Our target was an N-acetyltransferase from Eubacteriales, possibly just one domain of the protein.

Target sequence: MIRKLNENEINRVMKIWKEATIKAHDFIPEKYWIENYSIVKEEYIPKSETYVYLEESDIKGFISVINGEYIGALFIDVSCQGKGIGRKLIDYVRNIYNKLSLSVYKDNENAVNFYKKIGFQVKCEKIDKQTHKFEYIMVDKIL

We started from this antibody Fv, numbered sequentially along each chain: VH: QVQLQQSDAELVKPGASVKISCKASGYTYVGDEFHWAKQKPEQGLEWIGYIIPALGITKYNEKFKGKATLTADKSSSTAYMQLNSLTSEDSAVYFCKREDDDHWGQGTTLTVSS VL: DIQMTQSPASLSVSVGETVTITCRASENILKYLAWYQQKQGKSPQLLVYAASNLADGVPSRFSGSGSGTQYSLKINSLQSEDFGSYYCQHNFVHRYTFGGGTRLEIK

In silico complex, binder last:
Amino acid sequence: MIRKLNENEINRVMKIWKEATIKAHDFIPEKYWIENYSIVKEEYIPKSETYVYLEESDIKGFISVINGEYIGALFIDVSCQGKGIGRKLIDYVRNIYNKLSLSVYKDNENAVNFYKKIGFQVKCEKIDKQTHKFEYIMVDKIL
Amino acid sequence: QVQLQQSDAELVKPGASVKISCKASGYTYVGDEFHWAKQKPEQGLEWIGYIIPALGITKYNEKFKGKATLTADKSSSTAYMQLNSLTSEDSAVYFCKREDDDHWGQGTTLTVSS
Amino acid sequence: DIQMTQSPASLSVSVGETVTITCRASENILKYLAWYQQKQGKSPQLLVYAASNLADGVPSRFSGSGSGTQYSLKINSLQSEDFGSYYCQHNFVHRYTFGGGTRLEIK
């Protein structure tokens, strides 16, 4: 089941975000993510359209879309990864929004491969000068 | 290549307001942060604040709260800074920069004169 | 807020000399520090990001180093085009602070 996030569920989503982003980004100091926790919770999530995937009334993953065009977050509970939840969340927002893009760290090979497999294509690269890591900018379709 | 274009120099009277623009060209990214800095003649740089246009997220140097207001037009990739209640202390060159760019914009000279 | 103390405030040197400019942070800034060059009448330009990485097109005679609270910009074999002002800036998330600047002048 996929639906919009309720306001009282933001702490559950933030727990998934923190654990999953740190695990996926072992090439970036954990402190970077900890220092970003408050702005993600207080600014990014509330100003995004966020959808949650539920199993047995428990949130197992979420996707956040910014301005109806940009996937700002896609995270799956670390205990539930590899079960196709990420594809289900992407397909859900594909039915709502027309043209989706995202950025993903080049060194996050699992995420890069996931997005390529489901139809996203690399449009360009940029360097994130705060982390000194390259990111891919990926688009759902190159027109 | 320089990808930021700031609005032209302004000459204004004390007590007025002014709005300075900074337009990005080329590729834009939803996470872009537009930063602003002030430099009085023969003085150092002061960070004013930033805006993330896609989300309307702003952060300000405490010194500039109430003086500066940051806004943006995400469809045109343009950031704006409004300066209120101008005094001669606001006469300076104002620079904008996206966080991930190497170059600041060309600067906008503001002269507040009676 | 993080305070950035930059030294020296000014320096008179000759072409060919080696100079070091330092920047001290009031707390550990984890290498989230940039160096800018500003030639007279021009906008600032990035020299170094993340404490030690040269921006594109910056000559190799420039180098950044440091960790924790102590950071340095070194210019080997100073050239005539290197005269101007230099600024460090702490730049992380919601904390952006310039150092006071260093004016590098011809002796």

The site included a helical face, with target Y32, E35, I39 and Y44, strand residues such as I66 and Y70, and a largely polar stretch from K126 to H132. Every structure and effect you will hear about was predicted by a model, and none was checked at the bench. Each round edited the best design so far, which I will call the reference.

We began with light Y32F, in CDR-L1, and predicted binding was stronger. The tyrosine had rested against target Q130, while the phenylalanine also reached target Y32 and T131. Shedding the hydroxyl perhaps let the ring settle more snugly. This became the reference.

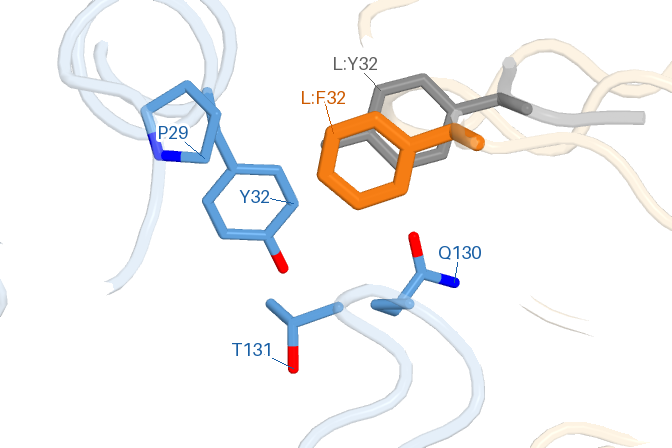
Light Y32F near target P29, Y32, Q130 and T131, with the old side chain gray, the new one orange and target residues blue. Here and below, any dashes link polar atoms that lie close in one sampled model; the description keeps to bonds found in a majority of the models.

Round two, light N91Y in CDR-L3, was expected to hurt badly. The asparagine had only grazed target Q130, whereas tyrosine lay against K129 and Q130 and hydrogen-bonded to H132. Those gains did not explain the result, though the ring may have crowded the loop. We kept N91.

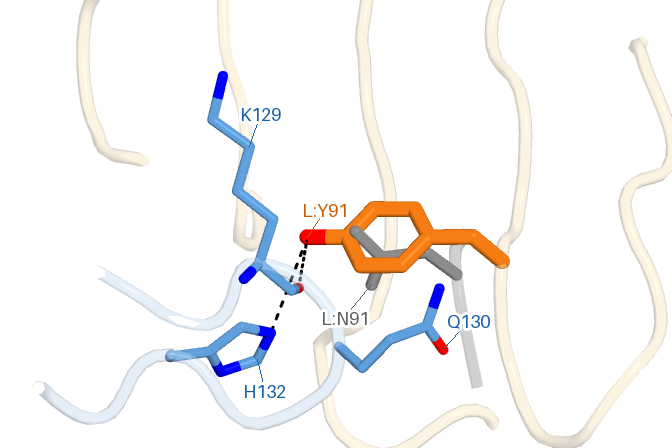
Light N91Y with target K129, Q130 and H132.

Next came heavy Y29P, in CDR-H1, which left predicted binding about the same. Tyrosine had hydrogen-bonded to target Y70 and S103 and leaned on K126 and I137, and proline kept none of this. The contacts gave no clear reason why that cost so little. The reference stood.

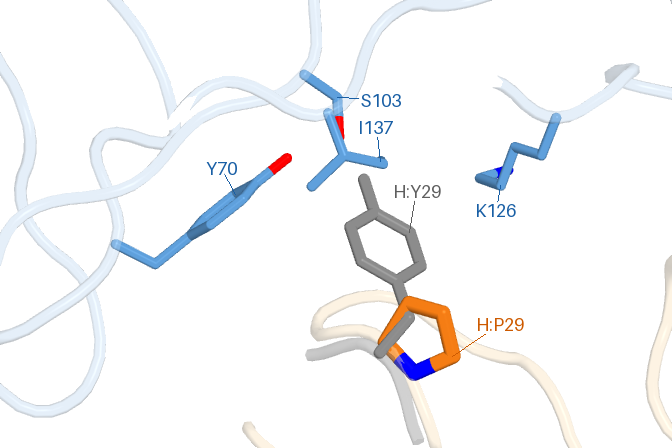
Heavy Y29P with target Y70, S103, K126 and I137.

With light F32S, predicted binding weakened. Serine made a hydrogen bond to the backbone of target Q130 but gave up the ring's contact with target Y32, Q130 and T131. Broad nonpolar coverage seemed to be worth more here, and F32 stayed.

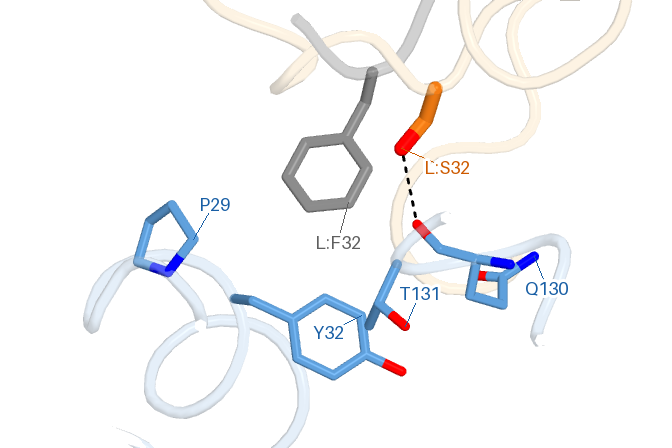
Light F32S with target P29, Y32, Q130 and T131.

Round five, heavy L55F/D100V, was expected to hurt. In CDR-H2, phenylalanine kept leucine's contacts with target Y44 and I66 and added Y70, while heavy Y29 lost its hold on Y70 and S103. In CDR-H3, valine gave up aspartate's salt bridge to target K126. Either edit could have been responsible, and both were dropped.

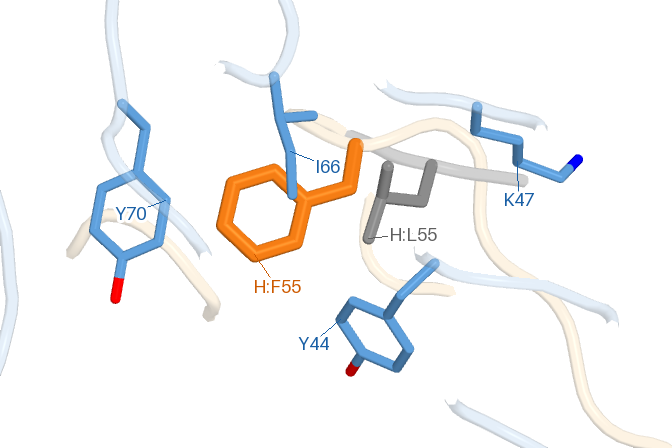
Heavy L55F with target Y44, K47, I66 and Y70.

Light E27D, in CDR-L1, made no real difference to predicted binding. Glutamate had only brushed target K31, and the shorter aspartate found no lasting partner, so there was probably little to lose. We kept E27.

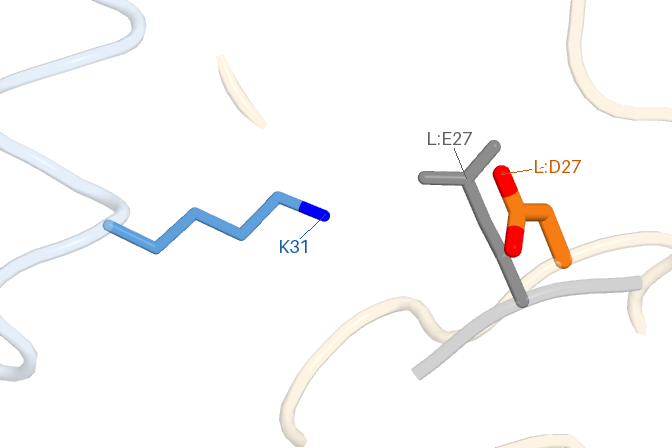
Light E27D with target K31.

Then we paired heavy E99Q with light V93L, and predicted binding held level. In CDR-H3, glutamate had skimmed target K129 and Q130, and glutamine skimmed only Q130. In CDR-L3, valine had touched target Y32, E35 and N36, and leucine retained just E35. The pair was set aside.

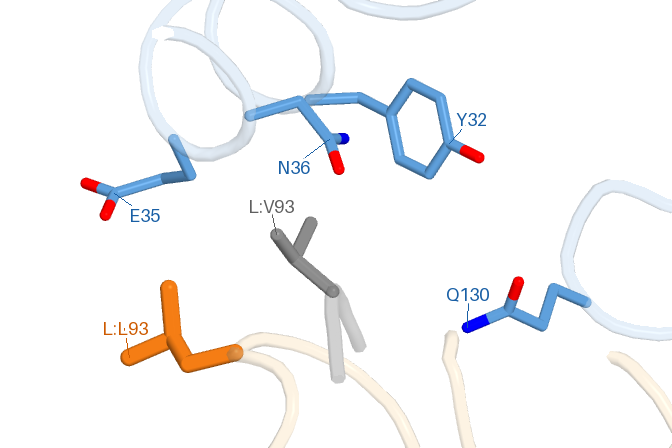
Light V93L with target Y32, E35, N36 and Q130.

Round eight, light V93H, gave weaker predicted binding. Histidine hydrogen-bonded to the side chain and backbone of target E35 but lost Y32 and N36. Leucine had lost those too without an evident penalty, so the trouble may have been the polar ring itself, which must shed water to bind. Valine remained.

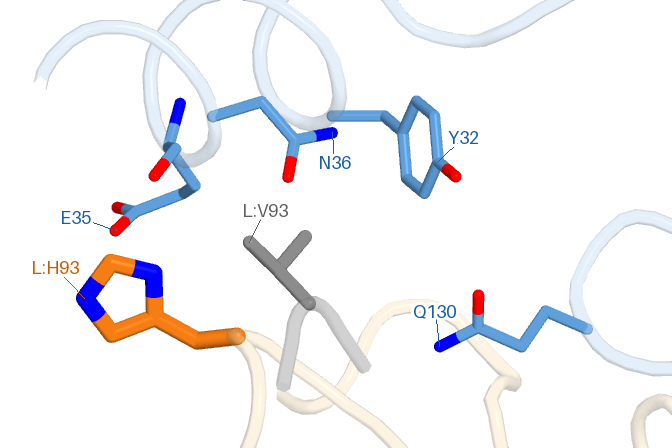
Light V93H with target Y32, E35, N36 and Q130.

Heavy V30I, in CDR-H1, was expected neither to help nor to hurt. Isoleucine preserved valine's contact with target Y70 and extended to I66. The extra carbon apparently fitted but bought little, and the reference was unchanged.

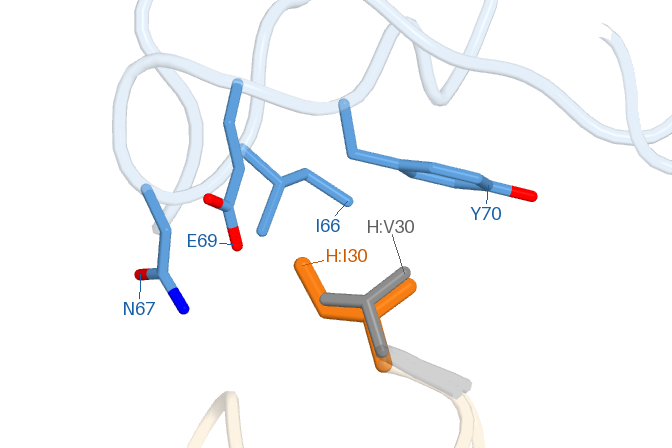
Heavy V30I with target I66, N67, E69 and Y70.

Predicted binding also hardly moved with heavy Y50M, in CDR-H2. Tyrosine had been just within reach of target I39, and methionine made no persistent contact. The position looked peripheral, and we kept Y50.

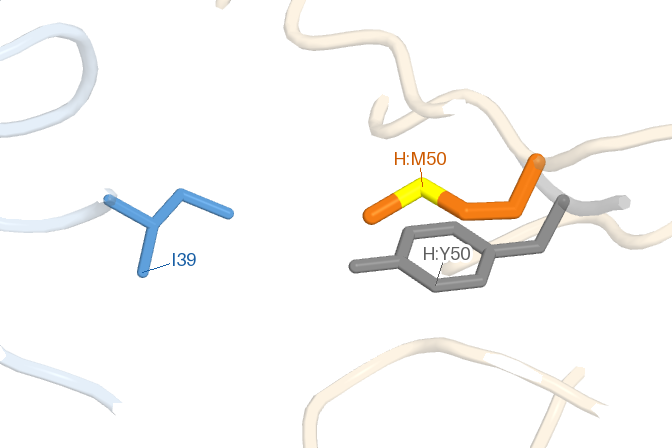
Heavy Y50M with target I39.

Round eleven, light N53F in CDR-L2, was expected to help. In the reference, the asparagine had no stable partner, whereas phenylalanine lay against target H132. An aromatic ring is a plausible match for histidine's flat side chain. Although heavy Y29 lost touch with target Y70, this became the new reference.

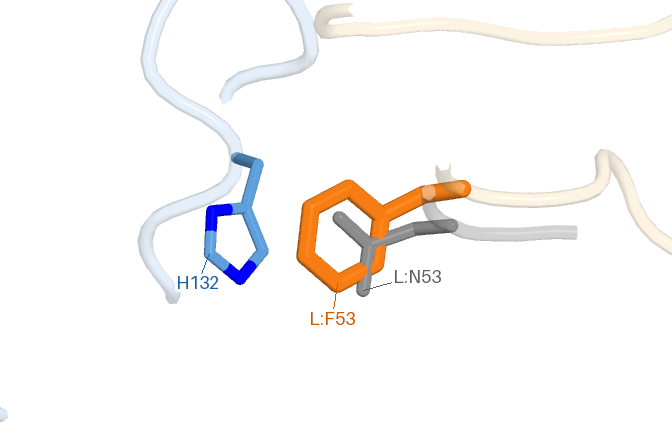
Light N53F with target H132.

Light Y49W, in the framework, made predicted binding far weaker. Tryptophan met the same target residues as tyrosine, I127, K129 and H132. Elsewhere, though, light L30 left target K31, light F32 left target Y32, and heavy K59 left target I39. The larger ring may have pushed the antibody out of position. Y49 stayed.

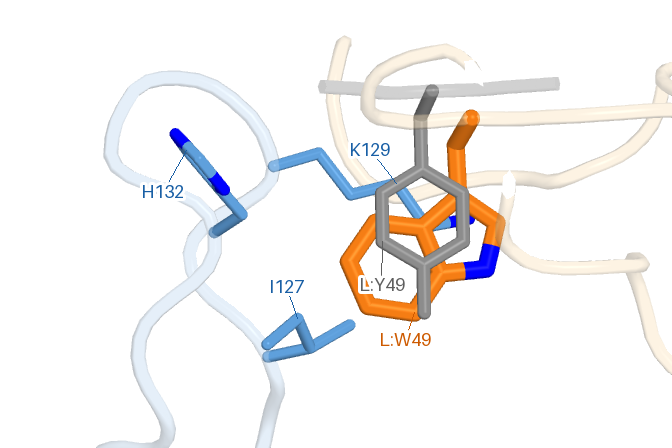
Light Y49W with target I127, K129 and H132.

After heavy A54Y, in CDR-H2, predicted binding was essentially unchanged. Alanine had made only glancing contact with target N67. Tyrosine spread over I66, N67, E69 and Y70, with hydrogen bonds to the I66 backbone, N67 and E69. Why this brought no gain was unclear, and we kept alanine.

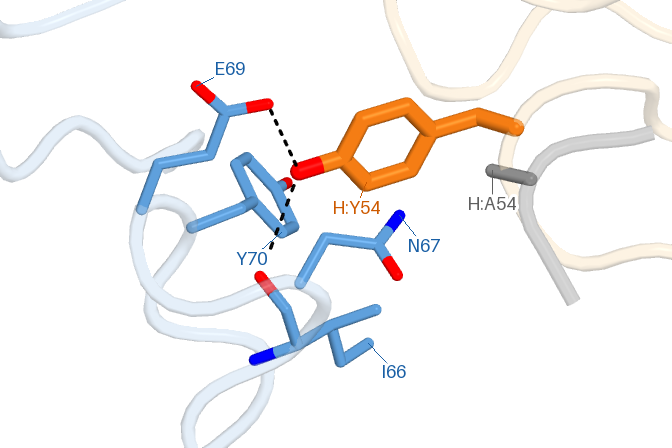
Heavy A54Y with target I66, N67, E69 and Y70.

Round fourteen, heavy Y27F/E99Q, strengthened predicted binding. In CDR-H1, tyrosine had lacked a steady partner, and phenylalanine just reached target C124. Glutamine traded glutamate's hydrogen bond to target Q130 for a faint touch. These contacts hardly explained the gain, and since neither edit was tried alone, neither could take the credit. Both entered the reference.

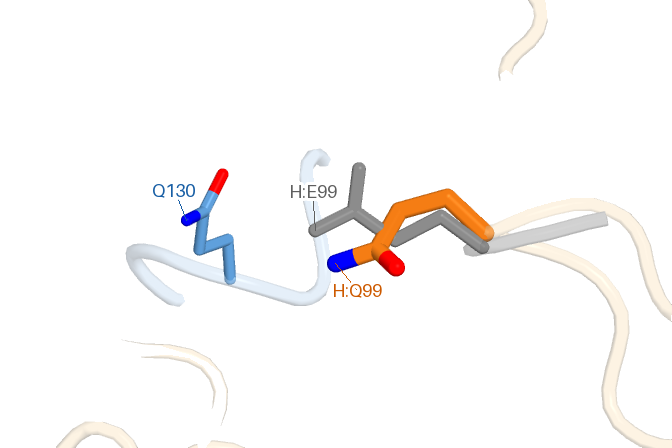
Heavy E99Q with target Q130.

Light F53L was expected to hurt. Leucine still touched target H132, as phenylalanine had. Taken with the earlier asparagine, this suggested that the flat aromatic face mattered more than greasiness alone. We retained F53.

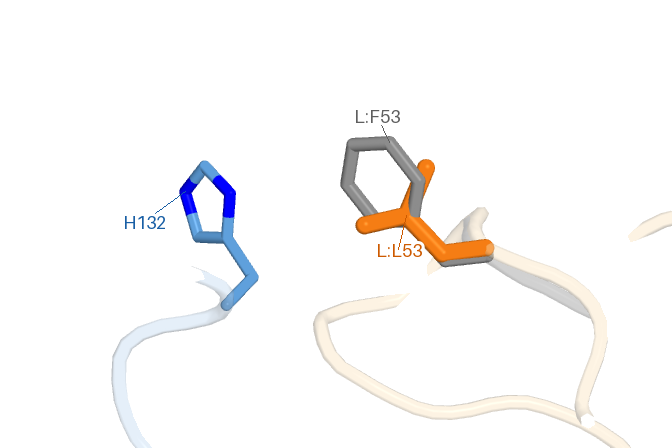
Light F53L with target H132.

So the best design was the one from round fourteen, carrying light Y32F/N53F and heavy Y27F/E99Q. Its predicted binding was far stronger than at the start, and its interface was modelled with confidence.

Final sequence: VH: QVQLQQSDAELVKPGASVKISCKASGFTYVGDEFHWAKQKPEQGLEWIGYIIPALGITKYNEKFKGKATLTADKSSSTAYMQLNSLTSEDSAVYFCKRQDDDHWGQGTTLTVSS VL: DIQMTQSPASLSVSVGETVTITCRASENILKFLAWYQQKQGKSPQLLVYAASFLADGVPSRFSGSGSGTQYSLKINSLQSEDFGSYYCQHNFVHRYTFGGGTRLEIK

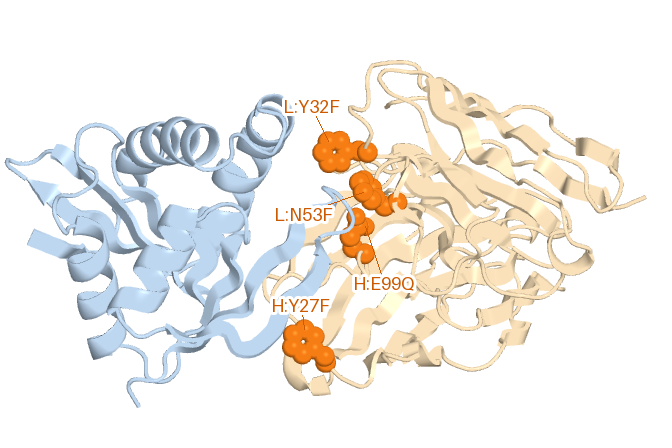
The whole final complex, with the target pale blue, the binder pale orange and side chains that differ from the start as orange spheres.

What, then, did this target want? The predictions favored well-fitted rings around its K126 to H132 stretch: phenylalanine at light 32 against target Y32, Q130 and T131, phenylalanine at light 53 against H132, and tyrosine at light 49 against I127, K129 and H132. They also favored heavy F27 and Q99, taken together.

The best model retained heavy D100 and D102 in salt bridges to target K126 and K129, and nonpolar heavy L55 and I57 against target Y44, although none was tested alone. Heavy Y29 and Y54 showed that rich contacts need not mean stronger predicted binding.

The predictions advised against extra bulk at light 49 and 91, serine at light 32, leucine at light 53, histidine in place of an aliphatic side chain at light 93, and the heavy L55F/D100V pair. Above all, they favored a side chain whose size and shape suited its spot over one that merely added hydrogen bonds.